# Designing a minibinder against a RusA endodeoxyribonuclease

The target is a bacterial RusA family crossover junction endodeoxyribonuclease.

Target sequence: MTMIEIVIPGKPIGKGRPRFTRSGRTYTPQDTRDHEALIAWHAKAAMNRREPLDGPVEARFLFVLPDRRRRDIDNLIKLAADALNGIAYHDDTQIHRIEATKHVTSEPHTEIIITPM

Starting binder sequence: MSEKGKLVLSRLEAFIVVVAAAQSEKEAKQLGNELLNDVKSLFEKDQGWFREFIKLIKKLVKIAVEMKGTQQEKVAEMQKYAAKFRKKYEASQ

A model of the two together, with the target as the first chain:
């Protein structure tokens, strides 16, 4: 079983807090949904019709940021990991180890490596 | 180019790889509809360009379904049409 490598162009976006409508329903900000969809399309391409991994995985994240504005790494991880549900793995409960790094450069992007344990 | 334009073109790049591997007409059409739904909000003030994007996606789905060949051969053919769209779209943004 080879590792899965996913490269997503564009500025990393972290998970925002859910917002409530007047009817009491929650919603996710559009930027969050857009970024989750972007990651999902690149993940599908990287899987190239392979089935989601079964069993425990290690997830490694590299978040390349365009500036030093506050972006909490746990929020970045949450969005990226959620976006891979049903694609790289069935559920992020399969993630048994995480390694994550923030980096600041002029070419923002995200790199994700999923490895069977 | 605009941030929204970059997001559209990035999704298009990934979509080409995915749809070129589709194993049925139903799967290819579902993937096309999924992409169009995902990018609809990114075109909110560019309805003319959204219509052109729909035409492109329909052409790529047709290639995925009708062309005989490997995934790589289909990707190469699809990239010809995608490149024309990118050039015009980038020039307009």

All structures and binding outcomes here are computational predictions, and none comes from an assay.

## Mutant 1

Q: Binder Ser10 hydrogen-bonds to target His42, and binder Leu42 rests against target Asp34. Would Ser10 to Asp with Leu42 to Ala help or hurt the interaction?

A: Help, and greatly, according to the prediction, so both mutations are carried forward. Asp10 touches target Pro9 and makes a backbone hydrogen bond with His42, while Ala42 has no lasting contact. New salt bridges join binder Glu3 to target Lys11 and binder Arg11 to target Asp34, the latter replacing a backbone hydrogen bond. These charge pairs may explain the gain, but neither mutation can be credited alone.

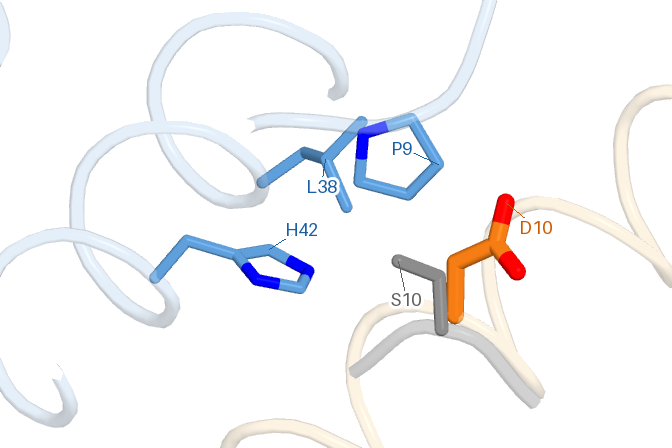
Ser10 to Asp, with the old side chain gray, the new one orange, and target Pro9, Leu38 and His42 blue. The close-ups each come from a single predicted structure, whose polar contacts are dashed; only those that persist from model to model count as bonds in the text.

## Mutant 2

Q: Binder Val18 sits against target Trp41, Lys44 and Ala45, and binder Leu31 also touches Trp41. Is binding lower or higher after Val18 to Lys with Leu31 to Ile?

A: Predicted binding is far lower than for the best design so far, and no reliable bound arrangement emerges. Lysine probably brings a charge into a snug, greasy site beside the positive Lys44, though the reshaped residue 31 may contribute.

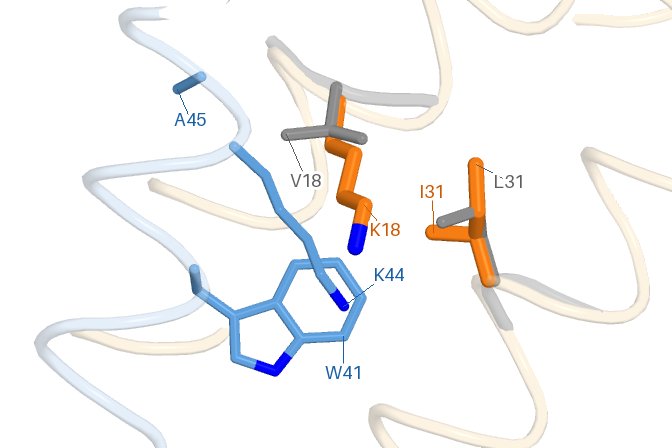
Val18 to Lys and Leu31 to Ile, overlaid on the earlier pose beside target Trp41, Lys44 and Ala45.

## Mutant 3

Q: Binder Phe15 lies against target Trp41, and binder Gln71 hydrogen-bonds to target Asn48. Does Phe15 to Glu with Gln71 to Asn outperform the best design so far?

A: No, it is predicted to underperform badly. The binder cannot be placed with confidence. The likelier cause is the exchange of an aromatic ring for a carboxylate, which prefers water to the face of a tryptophan.

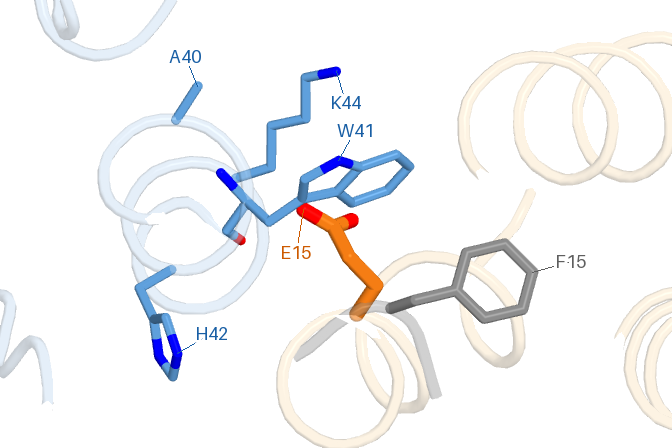
Phe15 to Glu, overlaid on the earlier pose near target Trp41 and Lys44.

## Mutant 4

Q: Binder Glu27 forms a salt bridge with target Arg49, while binder Asp38 touches target Ala37 and hydrogen-bonds to Trp41. Briefly, what do Glu27 to Tyr and Asp38 to Pro do to binding?

A: They severely impair it in the model, leaving the pose uncertain. Tyrosine lacks the charge to pair with Arg49, and proline probably both removes the bond to Trp41 and distorts the binder's second helix.

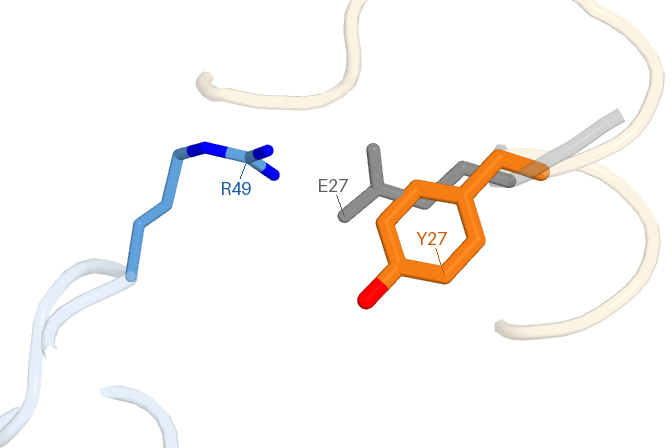
Glu27 to Tyr, overlaid on the earlier pose beside target Arg49.

## Mutant 5

Q: Binder Glu34 touches target Trp41 and pairs with target Lys44, while binder Ser41 hydrogen-bonds to target Gln30. Would I regret ordering Glu34 to Asp with Ser41 to Pro?

A: Probably, since predicted binding gets much worse. The shorter aspartate still touches Trp41 but loses the salt bridge, and proline only grazes Gln30. Binder Gln71 also loses its bond to target Asn48. Missing polar contacts and proline's strain on the second helix could both matter.

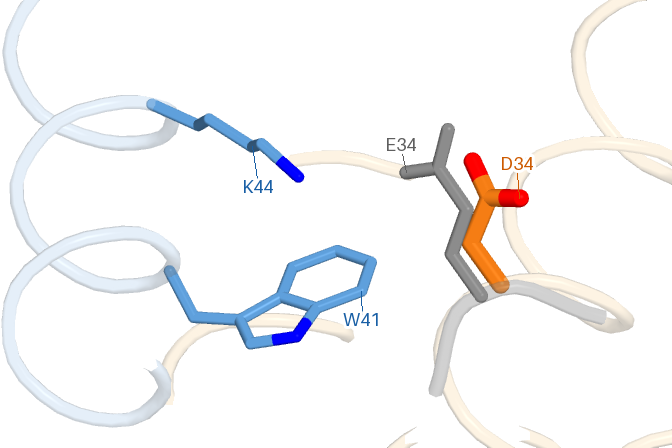
Glu34 to Asp beside target Trp41 and Lys44.

## Mutant 6

Q: Binder Arg11 pairs with target Asp34 and lies along target Ala37, Leu38 and Trp41, the last of which binder Leu35 also touches. How would Arg11 to Trp with Leu35 to Met change engagement?

A: Modelled engagement is essentially unchanged, and neither mutation is kept. Trp11 covers the same target residues without a salt bridge, and Met35 stays on Trp41. Nonpolar contact at position 11 may make up for the lost charge pair.

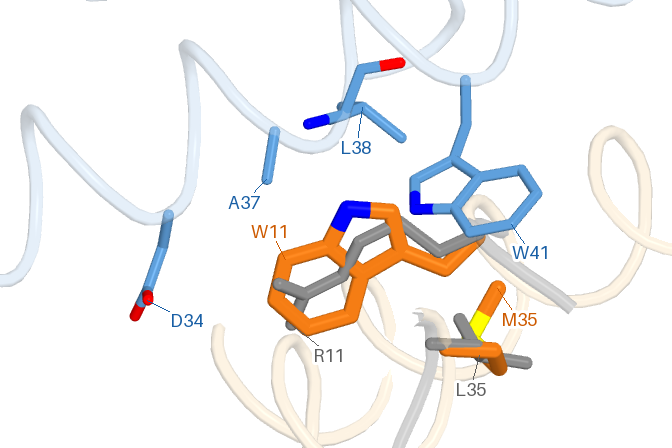
Arg11 to Trp and Leu35 to Met, with target Asp34, Ala37, Leu38 and Trp41.

## Mutant 7

Q: Binder Val18 nestles among target Trp41, Lys44 and Ala45, and binder Ala21 touches target Arg49. Would Val18 to Ile with Ala21 to Tyr help or hurt?

A: Hurt, by a large predicted margin, with no dependable pose to inspect. Both mutations add bulk to one face of the first helix, which may lie too close to the target to accommodate it.

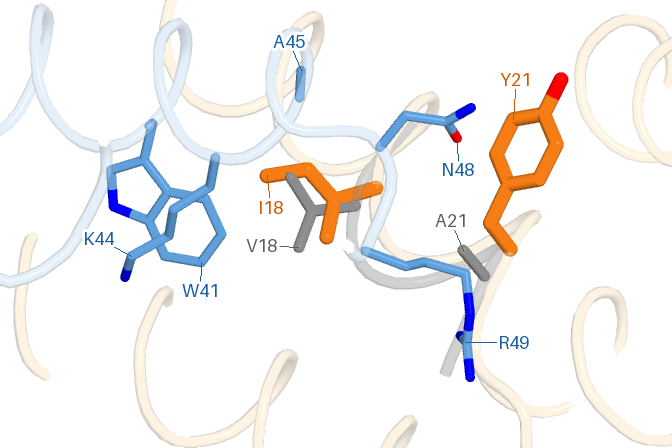
Val18 to Ile and Ala21 to Tyr near target Trp41, Lys44, Ala45 and Arg49.

## Mutant 8

Q: Binder Ala22, in a loop, only brushes target Arg49, while binder Asp38 touches target Ala37 and hydrogen-bonds to Trp41. Is binding lower or higher after Ala22 to Leu with Asp38 to Asn?

A: Far lower, the computation suggests, and the binder's placement becomes unclear. Asparagine may accept a hydrogen bond from the tryptophan ring less strongly than aspartate does, or leucine may crowd the loop.

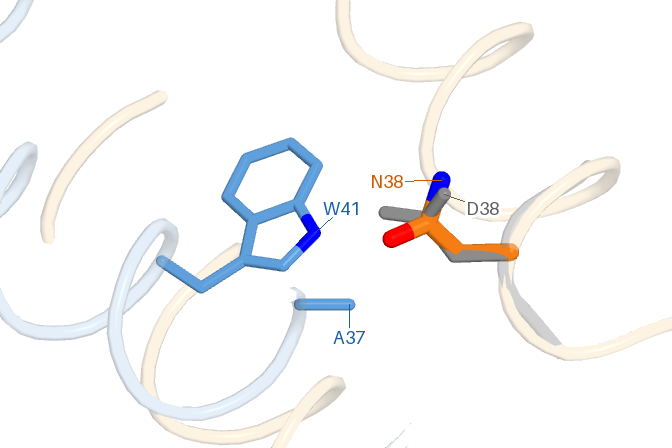
Asp38 to Asn, overlaid on the earlier pose beside target Ala37 and Trp41.

## Mutant 9

Q: Binder Val17 touches target Ala45, and binder Leu35 touches target Trp41. Does Val17 to Ile with Leu35 to Gln outperform the best design so far?

A: No, they are predicted to perform alike, so the mutant is set aside. Both new side chains keep their predecessors' partners, suggesting some tolerance at these sites. Elsewhere, binder Arg11 trades its salt bridge with target Asp34 for a backbone hydrogen bond, binder Gln71 releases target Asn48, and binder Ser41 settles against target Gln30.

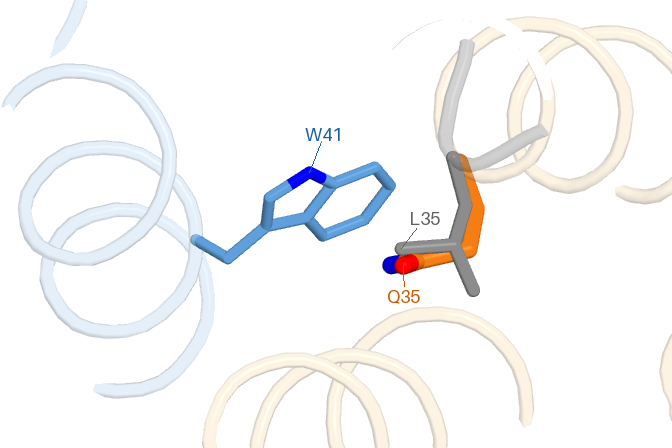
Leu35 to Gln beside target Trp41.

## Mutant 10

Q: Binder Leu7 lightly brushes target Asp34 and Leu38, and binder Leu35 leans on target Trp41. In short, what do Leu7 to Trp and Leu35 to Pro mean for binding?

A: They are expected to impair it. Trp7 lies against Asp34 and Leu38 and hydrogen-bonds to the Asp34 backbone, but Pro35 lets go of Trp41. Binder Arg11 also loses its salt bridge and its contacts with target Ala37 and Leu38. Proline probably disturbs the second helix, and the large tryptophan may displace Arg11.

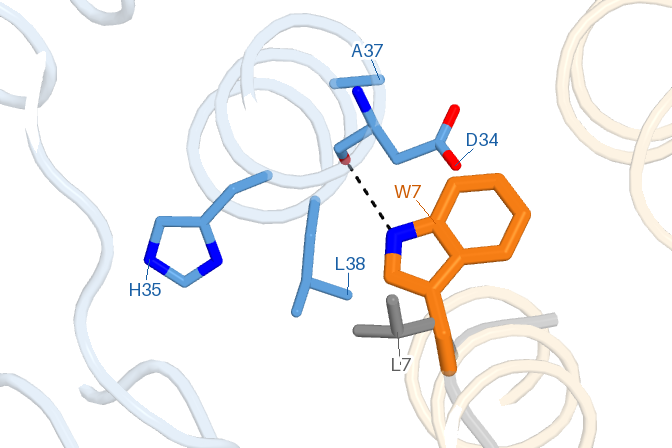
Leu7 to Trp near target Asp34, His35, Ala37 and Leu38.

## Mutant 11

Q: Binder Glu3 pairs with target Lys11, while binder Arg11 pairs with target Asp34 and touches Ala37, Leu38 and Trp41. Is Glu3 to Lys with Arg11 to Asp an order I'd regret?

A: Probably, as computed binding falls sharply and no convincing pose remains. Each reversal would put like charges together, and aspartate is also a poor match for the nonpolar patch under position 11.

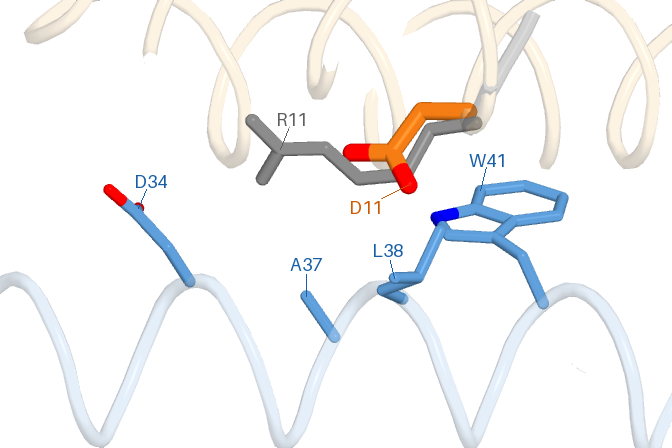
Arg11 to Asp, overlaid on the earlier pose with target Asp34, Ala37, Leu38 and Trp41.

## Mutant 12

Q: Binder Asp10 contacts target Pro9 and His42, and binder Arg11 spans target Asp34, Ala37, Leu38 and Trp41. How would Asp10 to Ser with Arg11 to Met change engagement?

A: They strengthen predicted engagement, making this the best design so far, with Ala42 retained. Ser10 gives up Pro9 but supplements its backbone hydrogen bond with another to His42. Met11 covers Ala37, Leu38 and Trp41, and binder Ser41 settles against target Gln30. The salt bridges from binder positions 3 and 11 both vanish, so a flexible nonpolar chain may suit this patch better than a charged one, although the restored serine could share the credit.

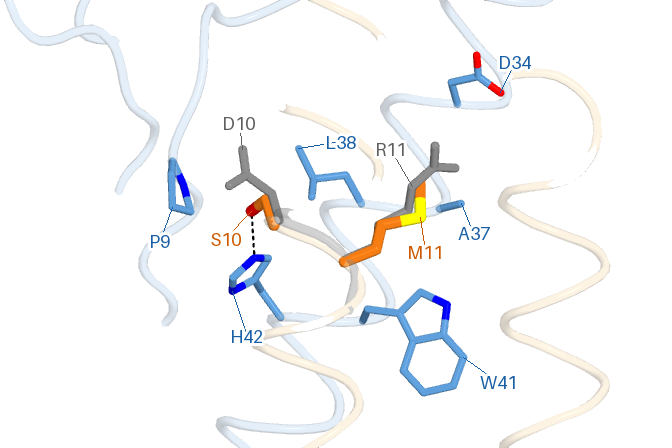
Arg11 to Met and Asp10 to Ser near target Ala37, Leu38, Trp41 and His42.

## Mutant 13

Q: Binder Ser10 hydrogen-bonds to target His42, and binder Gln23, in a loop, touches and hydrogen-bonds to target Arg49. Would Ser10 to Asp with Gln23 to Asn help or hurt?

A: Neither, really, in the prediction, and the pair is not adopted. Asp10 touches target Pro9 and keeps only the backbone bond with His42, while the shorter Asn23 touches Arg49 without a hydrogen bond. The salt bridge from binder Glu3 to target Lys11 returns, perhaps offsetting those losses.

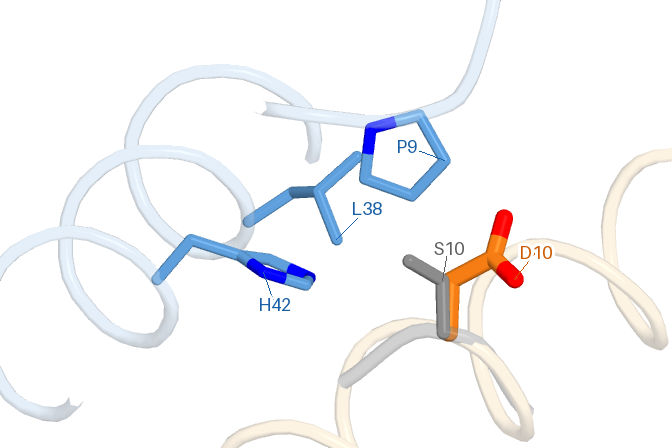
Ser10 to Asp beside target Pro9, Leu38 and His42.

## Mutant 14

Q: Binder Ser10 bonds to target His42, and binder Glu27 pairs with target Arg49. Is binding lower or higher after Ser10 to Met with Glu27 to Gln?

A: Neither; predicted binding is about the same, so the best design so far stands. Met10 keeps the backbone bond and reaches target Pro9, Gly10 and Leu38. Arg49 loses both the salt bridge and its hydrogen bond with binder Gln23. Either the new packing compensates, or those polar links contribute little.

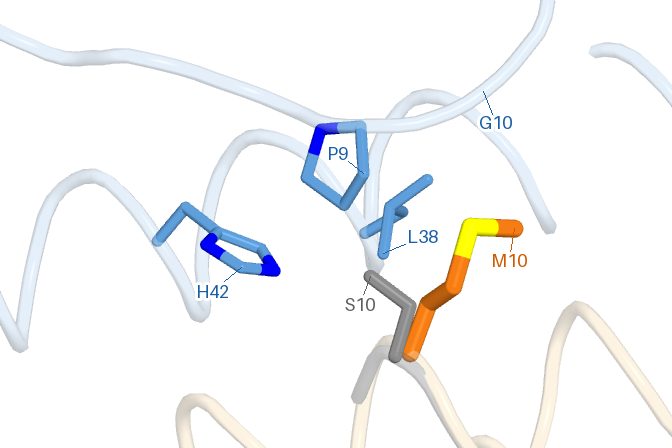
Ser10 to Met among target Pro9, Gly10, Leu38 and His42.

## Mutant 15

Q: Binder Ser10 bonds to target His42, and binder Leu35 rests on target Trp41. Does Ser10 to Gln with Leu35 to Ala outperform the best design so far?

A: No, their modelled binding is alike, and nothing is carried forward. Gln10 touches target Pro9 and retains the backbone bond. Even the small Ala35 reaches Trp41, so this position seems not to need a large side chain.

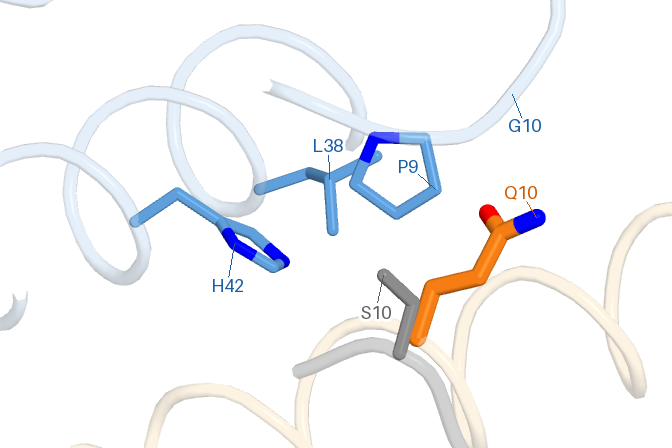
Ser10 to Gln near target Pro9, Gly10, Leu38 and His42.

## Mutant 16

Q: Binder Leu9, in the first helix, and Met78, in the fourth, make no consistent contact with the target. Briefly, how do Leu9 to Met and Met78 to Phe affect binding?

A: No real effect is predicted, and neither is kept. The replacements also stay off the interface, and their hydrophobic character probably lets the fold accommodate them.

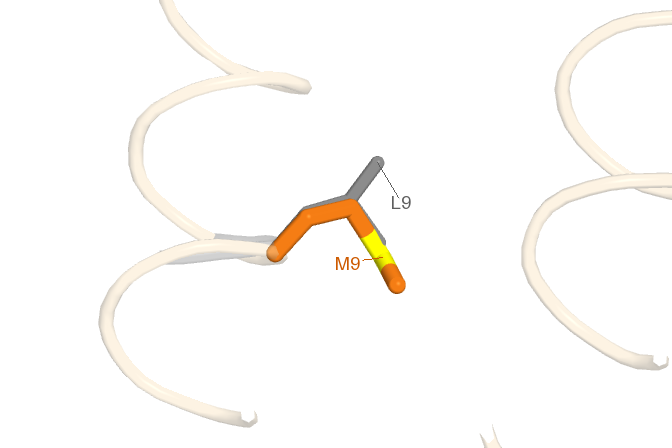
Leu9 to Met, with no target residue near enough to draw.

## Mutant 17

Q: Binder Ser10 hydrogen-bonds to target His42, and binder Leu35 meets target Trp41. Would I regret ordering Ser10 to Gly with Leu35 to Phe?

A: Not really, as expected binding is about unchanged, though the best design so far keeps its place. Gly10 preserves the backbone bond, which needs no side chain. Phe35 lies against Trp41 while binder Met11 loses touch with it, possibly an even trade.

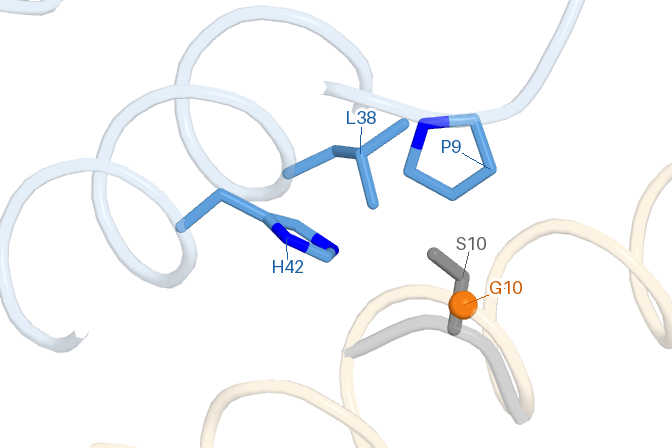
Ser10 to Gly beside target Pro9, Leu38 and His42.

## Mutant 18

Q: Binder Leu7 now rests on target Asp34 and Leu38, and binder Gln71 hydrogen-bonds to target Asn48. How would Leu7 to Arg with Gln71 to Asn change engagement?

A: They leave computed engagement much as it is and are not retained. Arg7 keeps leucine's contacts and adds salt bridges with target Asp31 and Asp34, while Asn71 loses Asn48. The gain and loss may cancel, or both may be small because water competes for such polar contacts.

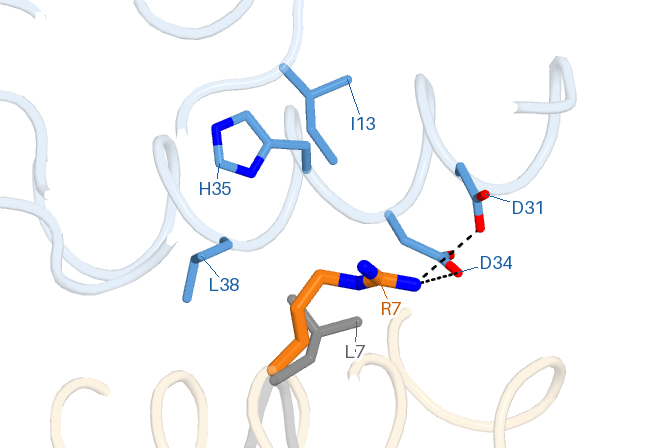
Leu7 to Arg near target Asp31, Asp34 and Leu38.

## What this target wants from a binder

The best design overall is mutant 12, predicted to bind far better than the start and with a confidently modelled interface. Its net mutations are Arg11 to Met and Leu42 to Ala.

Final binder sequence: MSEKGKLVLSMLEAFIVVVAAAQSEKEAKQLGNELLNDVKSAFEKDQGWFREFIKLIKKLVKIAVEMKGTQQEKVAEMQKYAAKFRKKYEASQ

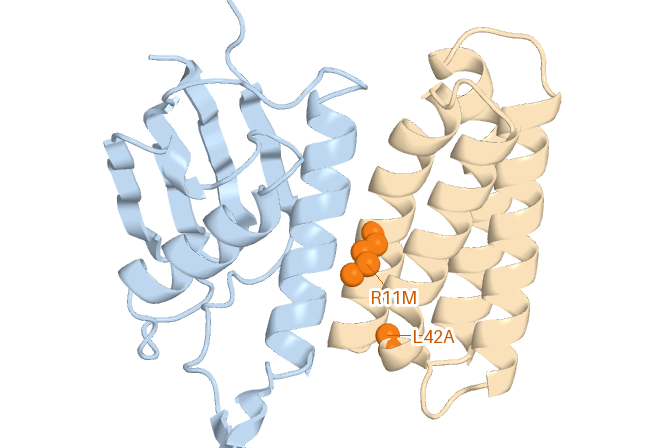
The final complex, with the target pale blue, the binder pale orange, and Arg11 to Met and Leu42 to Ala as orange spheres.

The predictions favor a largely nonpolar cradle around target Trp41 and its helical neighbors Ala37, Leu38 and Ala45. Binder Met11, Ala14, Phe15, Val17, Val18, Leu31 and Leu35 supply it. The favored designs have a side chain with ample nonpolar surface at 11, an aromatic ring at 15, and compact residues at 18, 21 and 42. Because mutations come in pairs, these individual preferences remain inferences.

Around the cradle, the predictions favor keeping binder Asp38 bonded to target Trp41 and binder Glu34 paired with target Lys44. Polar links to target Arg49 and Asn48 look more negotiable, and extra salt bridges bring no dependable gain. Binder position 10 accepts Ser, Asp, Met, Gln or Gly, each keeping the backbone bond with target His42, while position 35 tolerates Met, Gln, Ala or Phe.

The predictions argue against charge at binder positions 15 and 18, added bulk at 18 and 21 together, like charges facing target Lys11 and Asp34, and proline at 35, 38 or 41 in the binder's second helix.